Scientist: The target is a DUF1367 family protein, with this sequence: MSDRHLYRYTPDGFRPYNDKAQEQAGKMKLGDVVELKPTRVRNPRYHRLYFAILKLISENSDPHLTPDAALYFAKVGAGCGEWIDTGRKQLFVPGSISFASMDDEAFQAFVQASIPPLCARFMNDTAPETVIAEAMALAN

The starting minibinder is: MSEDYKGIKNEKEAIKALKKLFKAISKLIKKIVKVHDTMTKEQLKEFKKQLKEFRKDYKILKKIVKKLGESEDMIARLIDVRQQLQVVKKLLD

Co-folded model of the target and the binder:
Amino acid sequence: MSDRHLYRYTPDGFRPYNDKAQEQAGKMKLGDVVELKPTRVRNPRYHRLYFAILKLISENSDPHLTPDAALYFAKVGAGCGEWIDTGRKQLFVPGSISFASMDDEAFQAFVQASIPPLCARFMNDTAPETVIAEAMALAN
Amino acid sequence: MSEDYKGIKNEKEAIKALKKLFKAISKLIKKIVKVHDTMTKEQLKEFKKQLKEFRKDYKILKKIVKKLGESEDMIARLIDVRQQLQVVKKLLD
Repeated sequence: MSDRHLYRYTPDGFRPYNDKAQEQAGKMKLGDVVELKPTRVRNPRYHRLYFAILKLISENSDPHLTPDAALYFAKVGAGCGEWIDTGRKQLFVPGSISFASMDDEAFQAFVQASIPPLCARFMNDTAPETVIAEAMALAN
Repeated sequence: MSEDYKGIKNEKEAIKALKKLFKAISKLIKKIVKVHDTMTKEQLKEFKKQLKEFRKDYKILKKIVKKLGESEDMIARLIDVRQQLQVVKKLLD
């Protein structure tokens, strides 16, 4: 596991995300003042979670989507790519979501933008939070 | 054609090859789009030949990635390449 202290930014501020961060925060006293120099991290578990969410959507979609189709529509819904018109055909050319092609901030924005359109279009408007929670529970 | 792949020994080299392949397929997409509405049968045949060669390259790199131990970044790049190949196929159908 990671030696890093990972925190998630929430409306209530930075909250511990992993066990190391929970232990660190537990040692703090009320009123402590600390300097933060946050750095976004590429977290392979976050990528795995996202693809678990896509798999759940694929398995429960109507009309049915393969995993490849779910990712395709995720990119369409998030605007990760370009629409082209060739004179004969209009189609979407997906962009890249690889680590080298997309920084951590861009990937988080993509993830958050991609899930609601999939839920609305293919999951009978199931709340995105419900799908995310179920994917997280299955990963346990 | 596949000589870039014989020396791939680690993740960094595999990622470089995947990036190069992605760019090459993206260039092919742009070429096809430019002539899509006026494409001759000879051009179509040539583009289909290029698609077939890029699919061979993809398969080789997929095997190399599997042998090296699939990292999340290598997997994401394989998916990107596969999606670009699917775009080429849709343009040529």

Colleague: The structures and binding effects are all computational estimates that only experiments could confirm.

Scientist: What happens with F22T+V33F+E72L in the binder?

Colleague: Computed binding drops sharply, leaving no reliable binding pose. Originally, Glu72 forms a salt bridge with target Arg48, Val33 rests against target Thr86, and Phe22 grazes target Ser96. Leucine cannot keep that bridge, but any of the mutations could be responsible.

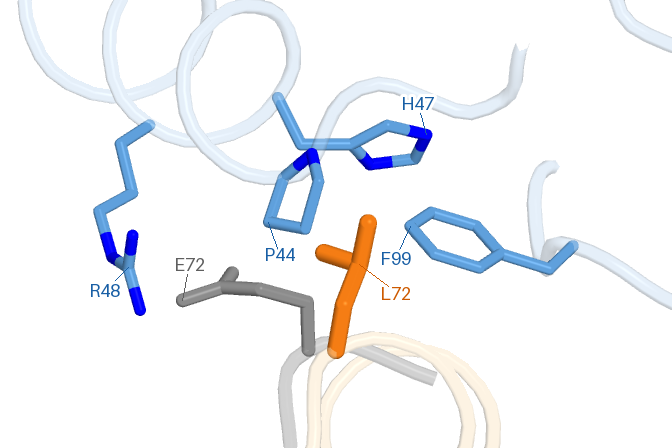
E72L is overlaid on the baseline pose near target His47 and Arg48, with the old side chain gray, the new orange and target residues blue. The close-ups each come from a single predicted structure, whose polar contacts are dashed; only those that persist from model to model count as bonds in the text.

Scientist: How about I79F+D80E, in the third helix?

Colleague: The pair is predicted to be severely damaging. Ile79 normally meets target Phe51 and Leu71, while Asp80 pairs with target Lys75 and hydrogen-bonds to Ser96. The larger replacements might crowd this patch, though no dependable pose emerges to show it.

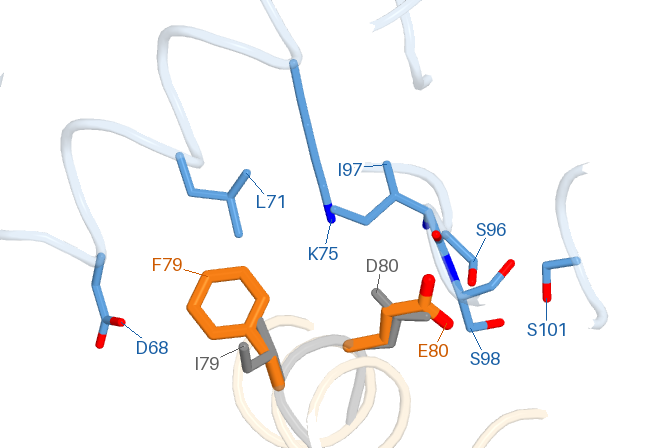
I79F+D80E is overlaid on the baseline pose near target Leu71, Lys75 and Ser96.

Scientist: And D37K+K90P?

Colleague: Predicted affinity decreases steeply, and the binder's placement becomes uncertain. Loop residue Asp37 lies against target Arg88, which could repel lysine. Lys90 makes a backbone hydrogen bond to target Lys89, and proline could distort that end of the third helix.

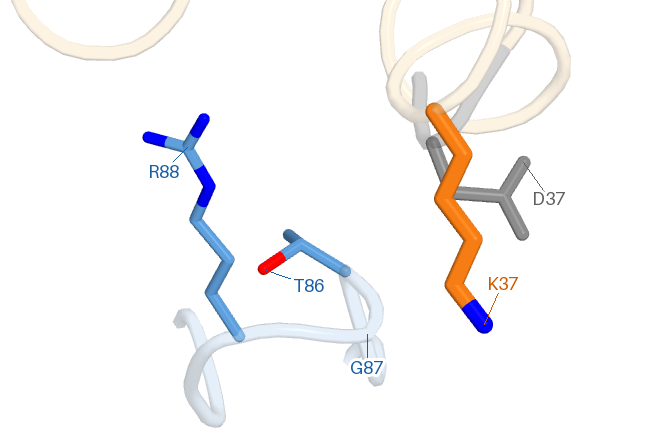
D37K is shown beside target Thr86 and Arg88.

Scientist: What does V33K do alone?

Colleague: Computed binding goes far down, with no convincing pose. The contact with target Thr86 seems to suit this compact first-helix valine better than a long, charged side chain.

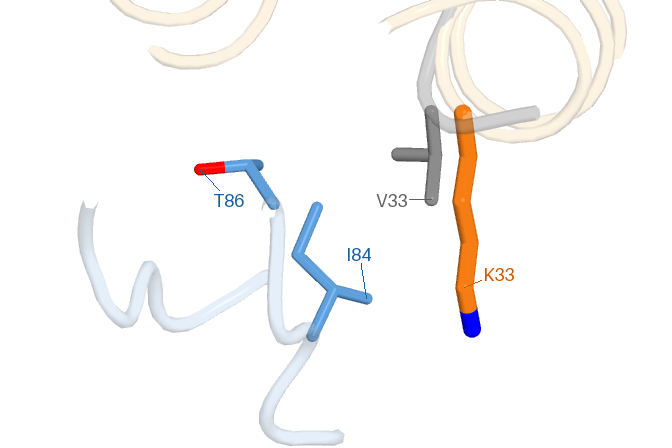
V33K is shown beside target Ile84 and Thr86.

Scientist: What about L91Y?

Colleague: It is predicted to be very damaging. Binder Leu91 makes a hydrophobic contact with the target's own Leu91. Tyrosine yields no trustworthy pose, perhaps because its ring fits poorly there.

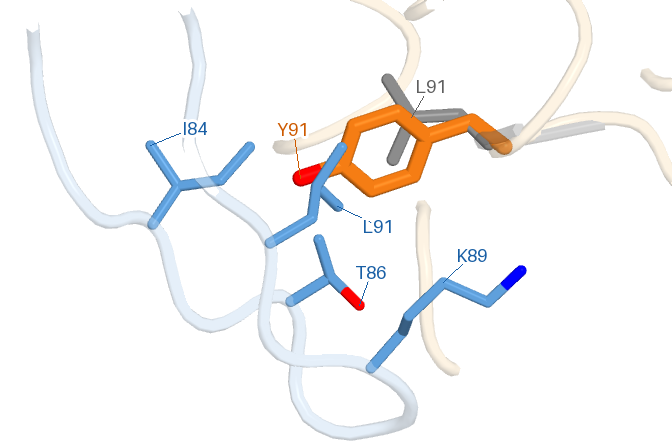
L91Y is overlaid on the baseline pose near target Lys89 and Leu91.

Scientist: How does F22M+E72L+R82E fare?

Colleague: Predicted affinity falls heavily, and the complex is poorly defined. Besides altering the light touch on target Ser96, this removes the binder's salt-bridge partners for target Arg48 and Asp68. Glu82 might even repel that aspartate, but its effect isn't isolated.

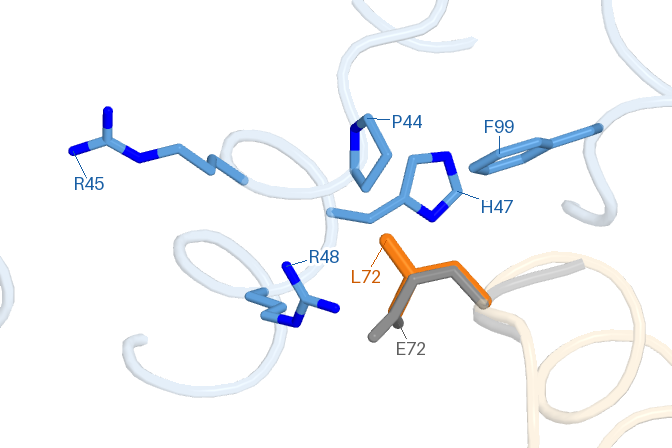
E72L is overlaid on the baseline pose near target Arg45 and Arg48.

Scientist: And L91G?

Colleague: Computed binding plunges, without a reliable pose. Glycine offers target Leu91 no side chain and may also loosen the binder's helix.

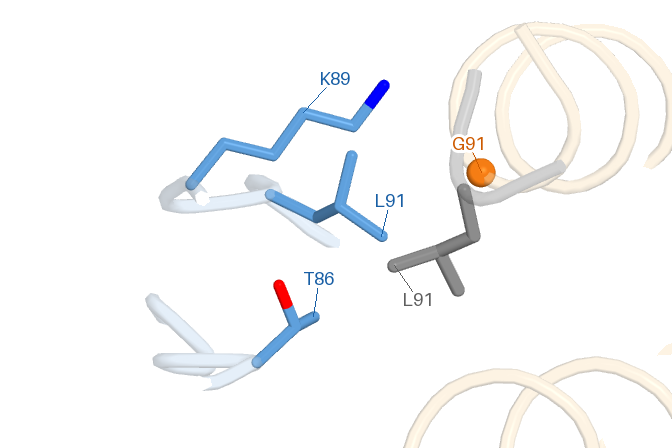
L91G is shown beside target Thr86, Lys89 and Leu91.

Scientist: What comes of S26R, in the first helix?

Colleague: Predicted affinity increases, making this the baseline. Ser26 has no steady contact, whereas arginine is long enough to hydrogen-bond to the backbone of target Pro94. Binder Gln84 also gains a bond to that backbone, and binder Gln83 and Val87 settle against target Lys75 and Leu91, respectively.

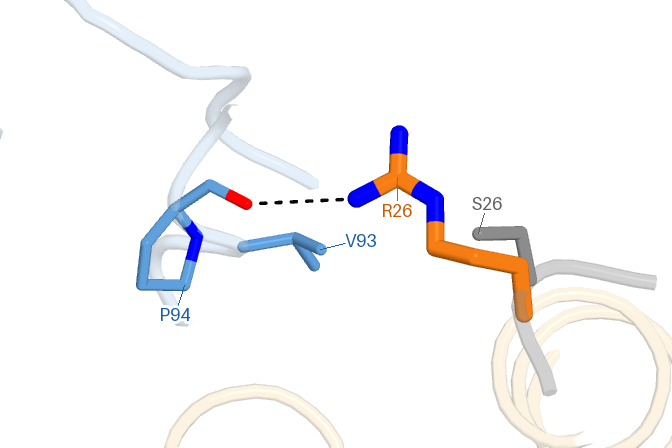
S26R is shown beside target Val93 and Pro94.

Scientist: On that baseline, what about A76L+Q84V+K90L?

Colleague: The combination is predicted to be tolerated, with binding about level, so it isn't kept. Ala76 only brushes target Ser98, while leucine reaches target His47, Phe51, Ile97, Ser98 and Phe99. Leu90 keeps the backbone bond. However, Val84 loses the bond to target Pro94, and binder Val87 leaves target Leu91, so gains and losses may cancel.

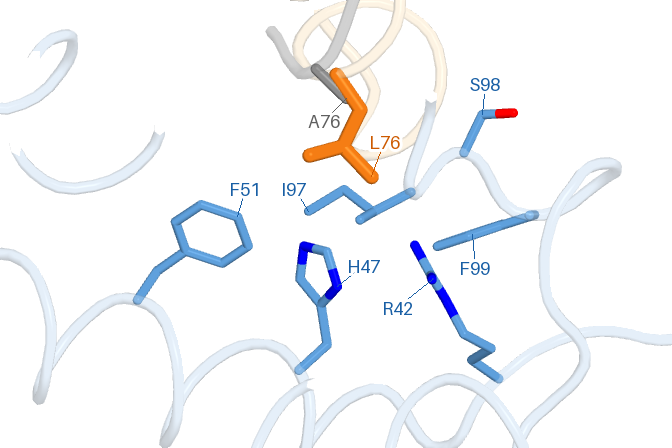
A76L is shown among target His47, Phe51, Ile97 and Phe99.

Scientist: What does H36D+D80E give?

Colleague: A large decrease in predicted affinity, with no credible pose. In the baseline, loop residue His36 nestles against target Thr86, Arg88 and Lys89, hydrogen-bonding to the first two. Aspartate may not replace that ring, although the mutation facing target Lys75 could contribute too.

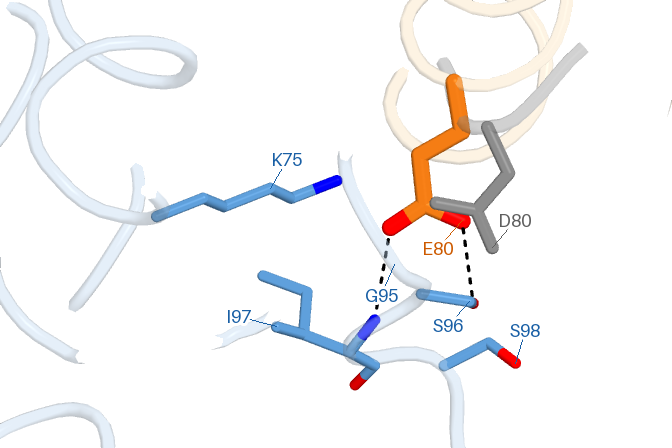
D80E is shown beside target Lys75 and Ser96.

Scientist: And R82Y+L91K?

Colleague: Computed binding goes down drastically, and placement is unresolved. Tyrosine cannot preserve the salt bridge to target Asp68, and lysine brings charge to the hydrophobic contact with target Leu91. Either could matter.

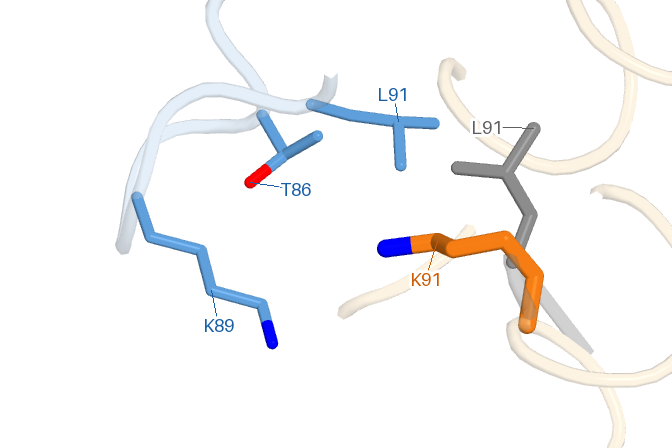
L91K is shown beside target Lys89 and Leu91.

Scientist: What about D80E by itself?

Colleague: Predicted affinity decreases. Glutamate retains the contacts with target Lys75 and Ser96 and adds a hydrogen bond to the Ile97 backbone. But binder Asp73 loses its bond to target Phe99, while binder Ile79 and Val87 lose target Leu71 and Leu91. The extra length may unsettle neighboring contacts.

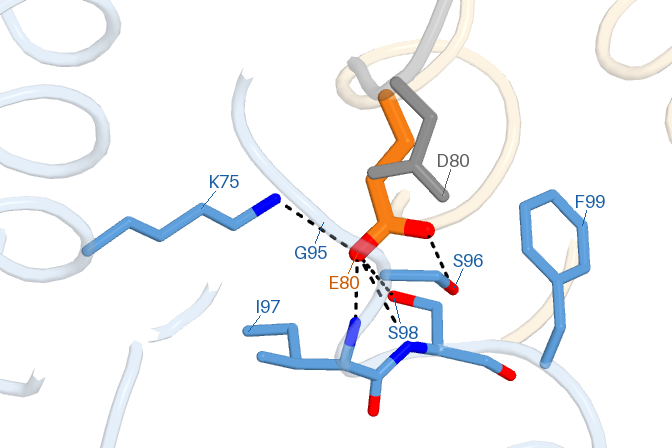
D80E is shown beside target Lys75, Ser96 and Ile97.

Scientist: How does the round with D37A+A76L+K90E go?

Colleague: Computed binding goes up, and all three mutations enter the baseline. Leu76 fits against target His47, Phe51, Ile97 and Phe99, this time with binder Gln84 intact. Ala37 only skims target Thr86 and Arg88. Glu90 keeps the backbone bond to target Lys89, whose charge it may complement. Hydrophobic burial is a plausible explanation, but no mutation is isolated.

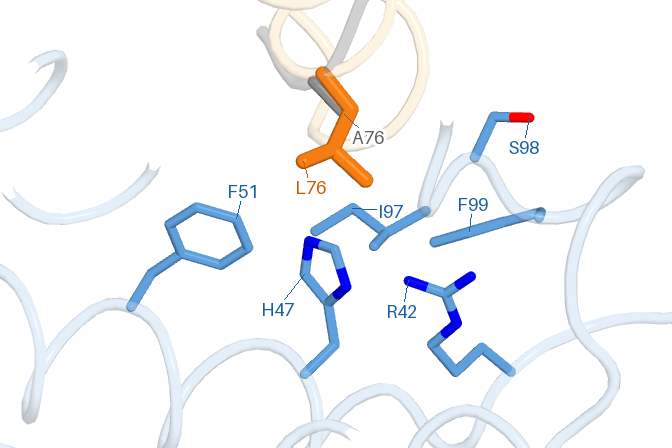
A76L is shown among target His47, Phe51, Ile97 and Phe99.

Scientist: And E72W?

Colleague: Predicted affinity is essentially unchanged, so Glu72 stays. Glutamate here touches target His47, and tryptophan extends that to Pro44, Arg48 and Phe51. Binder Leu76 loses target His47, however, so the ring may partly be trading one contact for another.

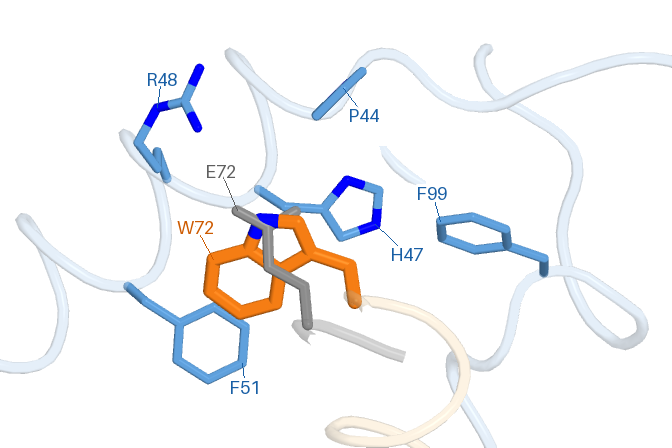
E72W is shown among target Pro44, His47, Arg48 and Phe51.

Scientist: What happens with F22Y+D80E?

Colleague: Predicted affinity increases, and the pair joins the baseline. Where Phe22 hardly reaches target Ser96, tyrosine lies against Ser96 and Phe99. Glu80 keeps target Lys75 and Ser96, adding hydrogen bonds to Ser98 and the Ile97 and Ser98 backbones, plus contact with Phe99. Since D80E alone is unfavorable on an earlier baseline, its value seems to depend on its neighbors, perhaps binder Tyr22 or Leu76.

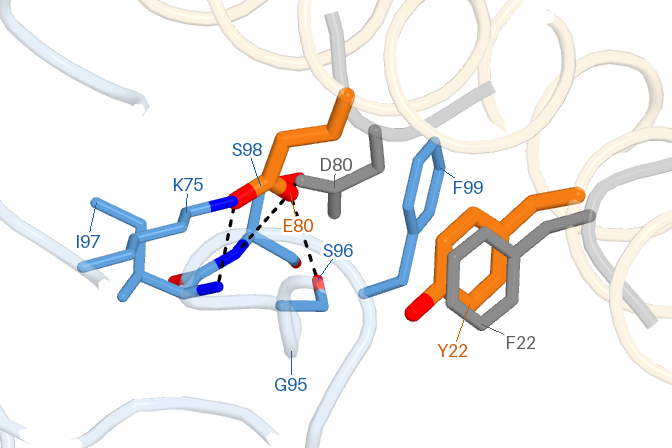
F22Y+D80E is shown beside target Lys75, Ser96, Ser98 and Phe99.

Scientist: How about A37V+E80Y?

Colleague: That is predicted to be highly damaging, with no dependable pose. Tyrosine gives up the charge pairing with target Lys75 and probably disrupts the surrounding hydrogen bonds. Valine's role near target Arg88 can't be separated out.

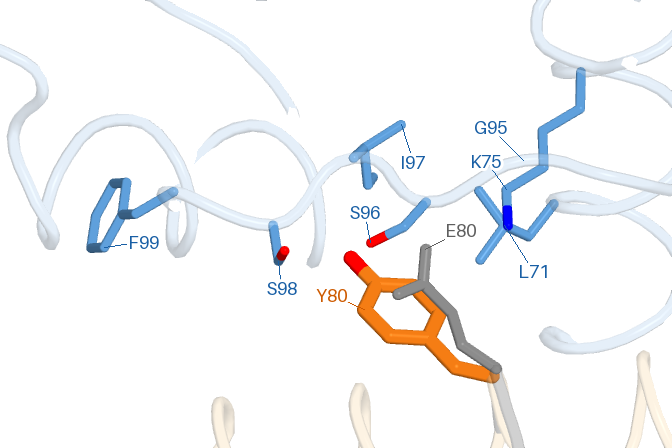
E80Y is shown beside target Lys75, Ser96 and Ser98.

Scientist: And E72Y+E80D?

Colleague: Computed binding goes down. Tyr72 keeps target Arg48 and adds His47 and Phe51, but the shorter Asp80 holds only target Lys75 and Ser96. Binder Arg26 also loses its bond to target Pro94. The added aromatic contact apparently doesn't repay the lost hydrogen bonds.

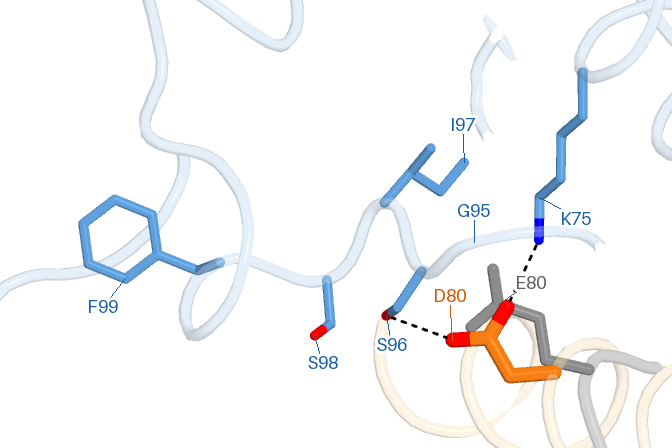
E80D is shown beside target Lys75, Ser96, Ile97 and Ser98.

Scientist: What does E80K+Q83I do?

Colleague: Predicted affinity decreases greatly, and no clear pose emerges. Glu80 and Gln83 both engage target Lys75. Lysine would likely repel it, and isoleucine's side chain cannot hydrogen-bond.

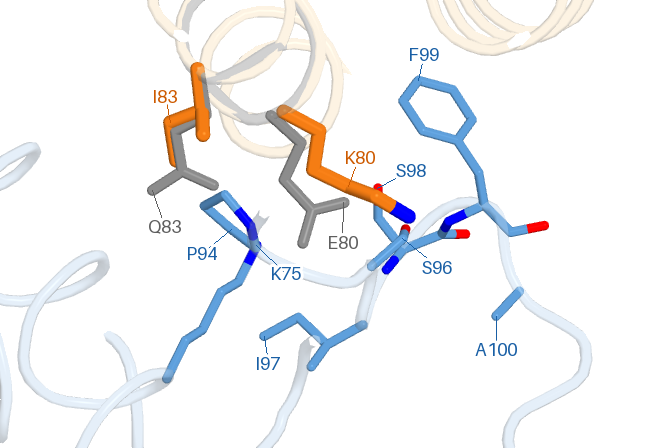
E80K+Q83I is overlaid on the baseline pose near target Lys75, Pro94 and Ser96.

Scientist: And L18Y+Y22F+L91I?

Colleague: Computed binding falls a long way. Leu18 and Tyr22 both lean on target Phe99, whereas their replacements merely graze the nearby serines. Ile91 still meets target Leu91, but binder Ala37 loses target Arg88, and binder Asp93 loses its backbone bond to target Lys89. Losses in either region may contribute.

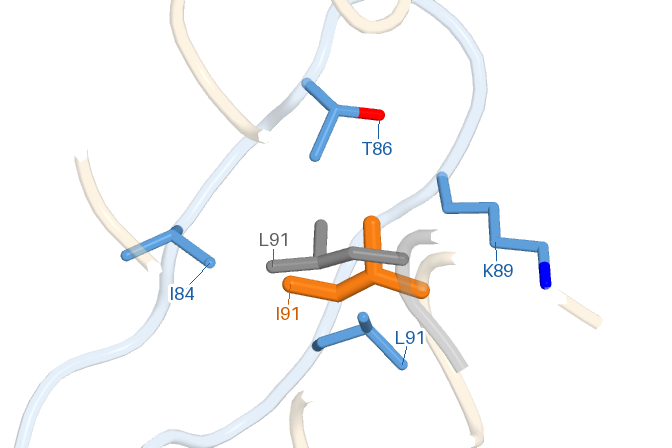
L91I is shown beside target Thr86, Lys89 and Leu91.

Scientist: Which design is best overall?

Colleague: The one carrying F22Y+S26R+D37A+A76L+D80E+K90E, with predicted binding far above the start: MSEDYKGIKNEKEAIKALKKLYKAIRKLIKKIVKVHATMTKEQLKEFKKQLKEFRKDYKILKKIVKKLGESEDMILRLIEVRQQLQVVKELLD

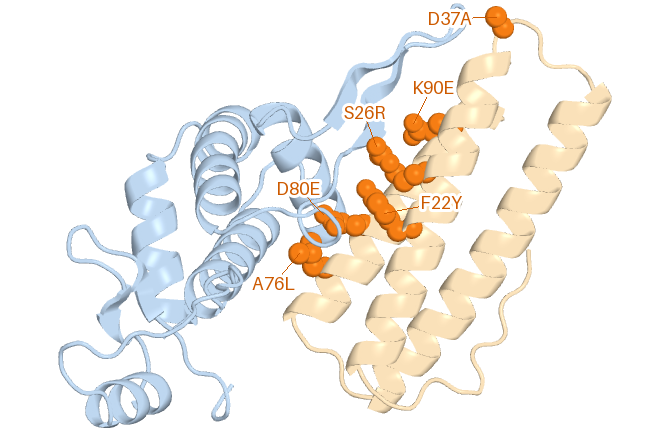
The final complex shows the target in pale blue, the binder in pale orange and the mutated side chains as orange spheres.

Scientist: So what does this target want from a binder?

Colleague: The predictions favor close engagement of target Lys75 and the stretch from Pro94 to Phe99. That means an acid at binder position 80, preferably glutamate once Tyr22 and Leu76 are present, with binder Gln83 also bonding to the lysine. Binder Arg26 and Gln84 supply hydrogen bonds to the target's Pro94 backbone. Around this polar center, binder Leu76 covers target Phe51 and Ile97, while binder Leu18 and Tyr22 meet target Phe99.

At the other end, they favor keeping binder Val33 and His36 against the target's Thr86 loop, and leucine at binder position 91. They argue against lysine at 33 and glycine or tyrosine at 91. Less certainly, because those mutations come in combinations, they discourage proline at 90 or removing the acid at 80. Aromatic bulk at 72 adds contact without an evident gain in predicted affinity.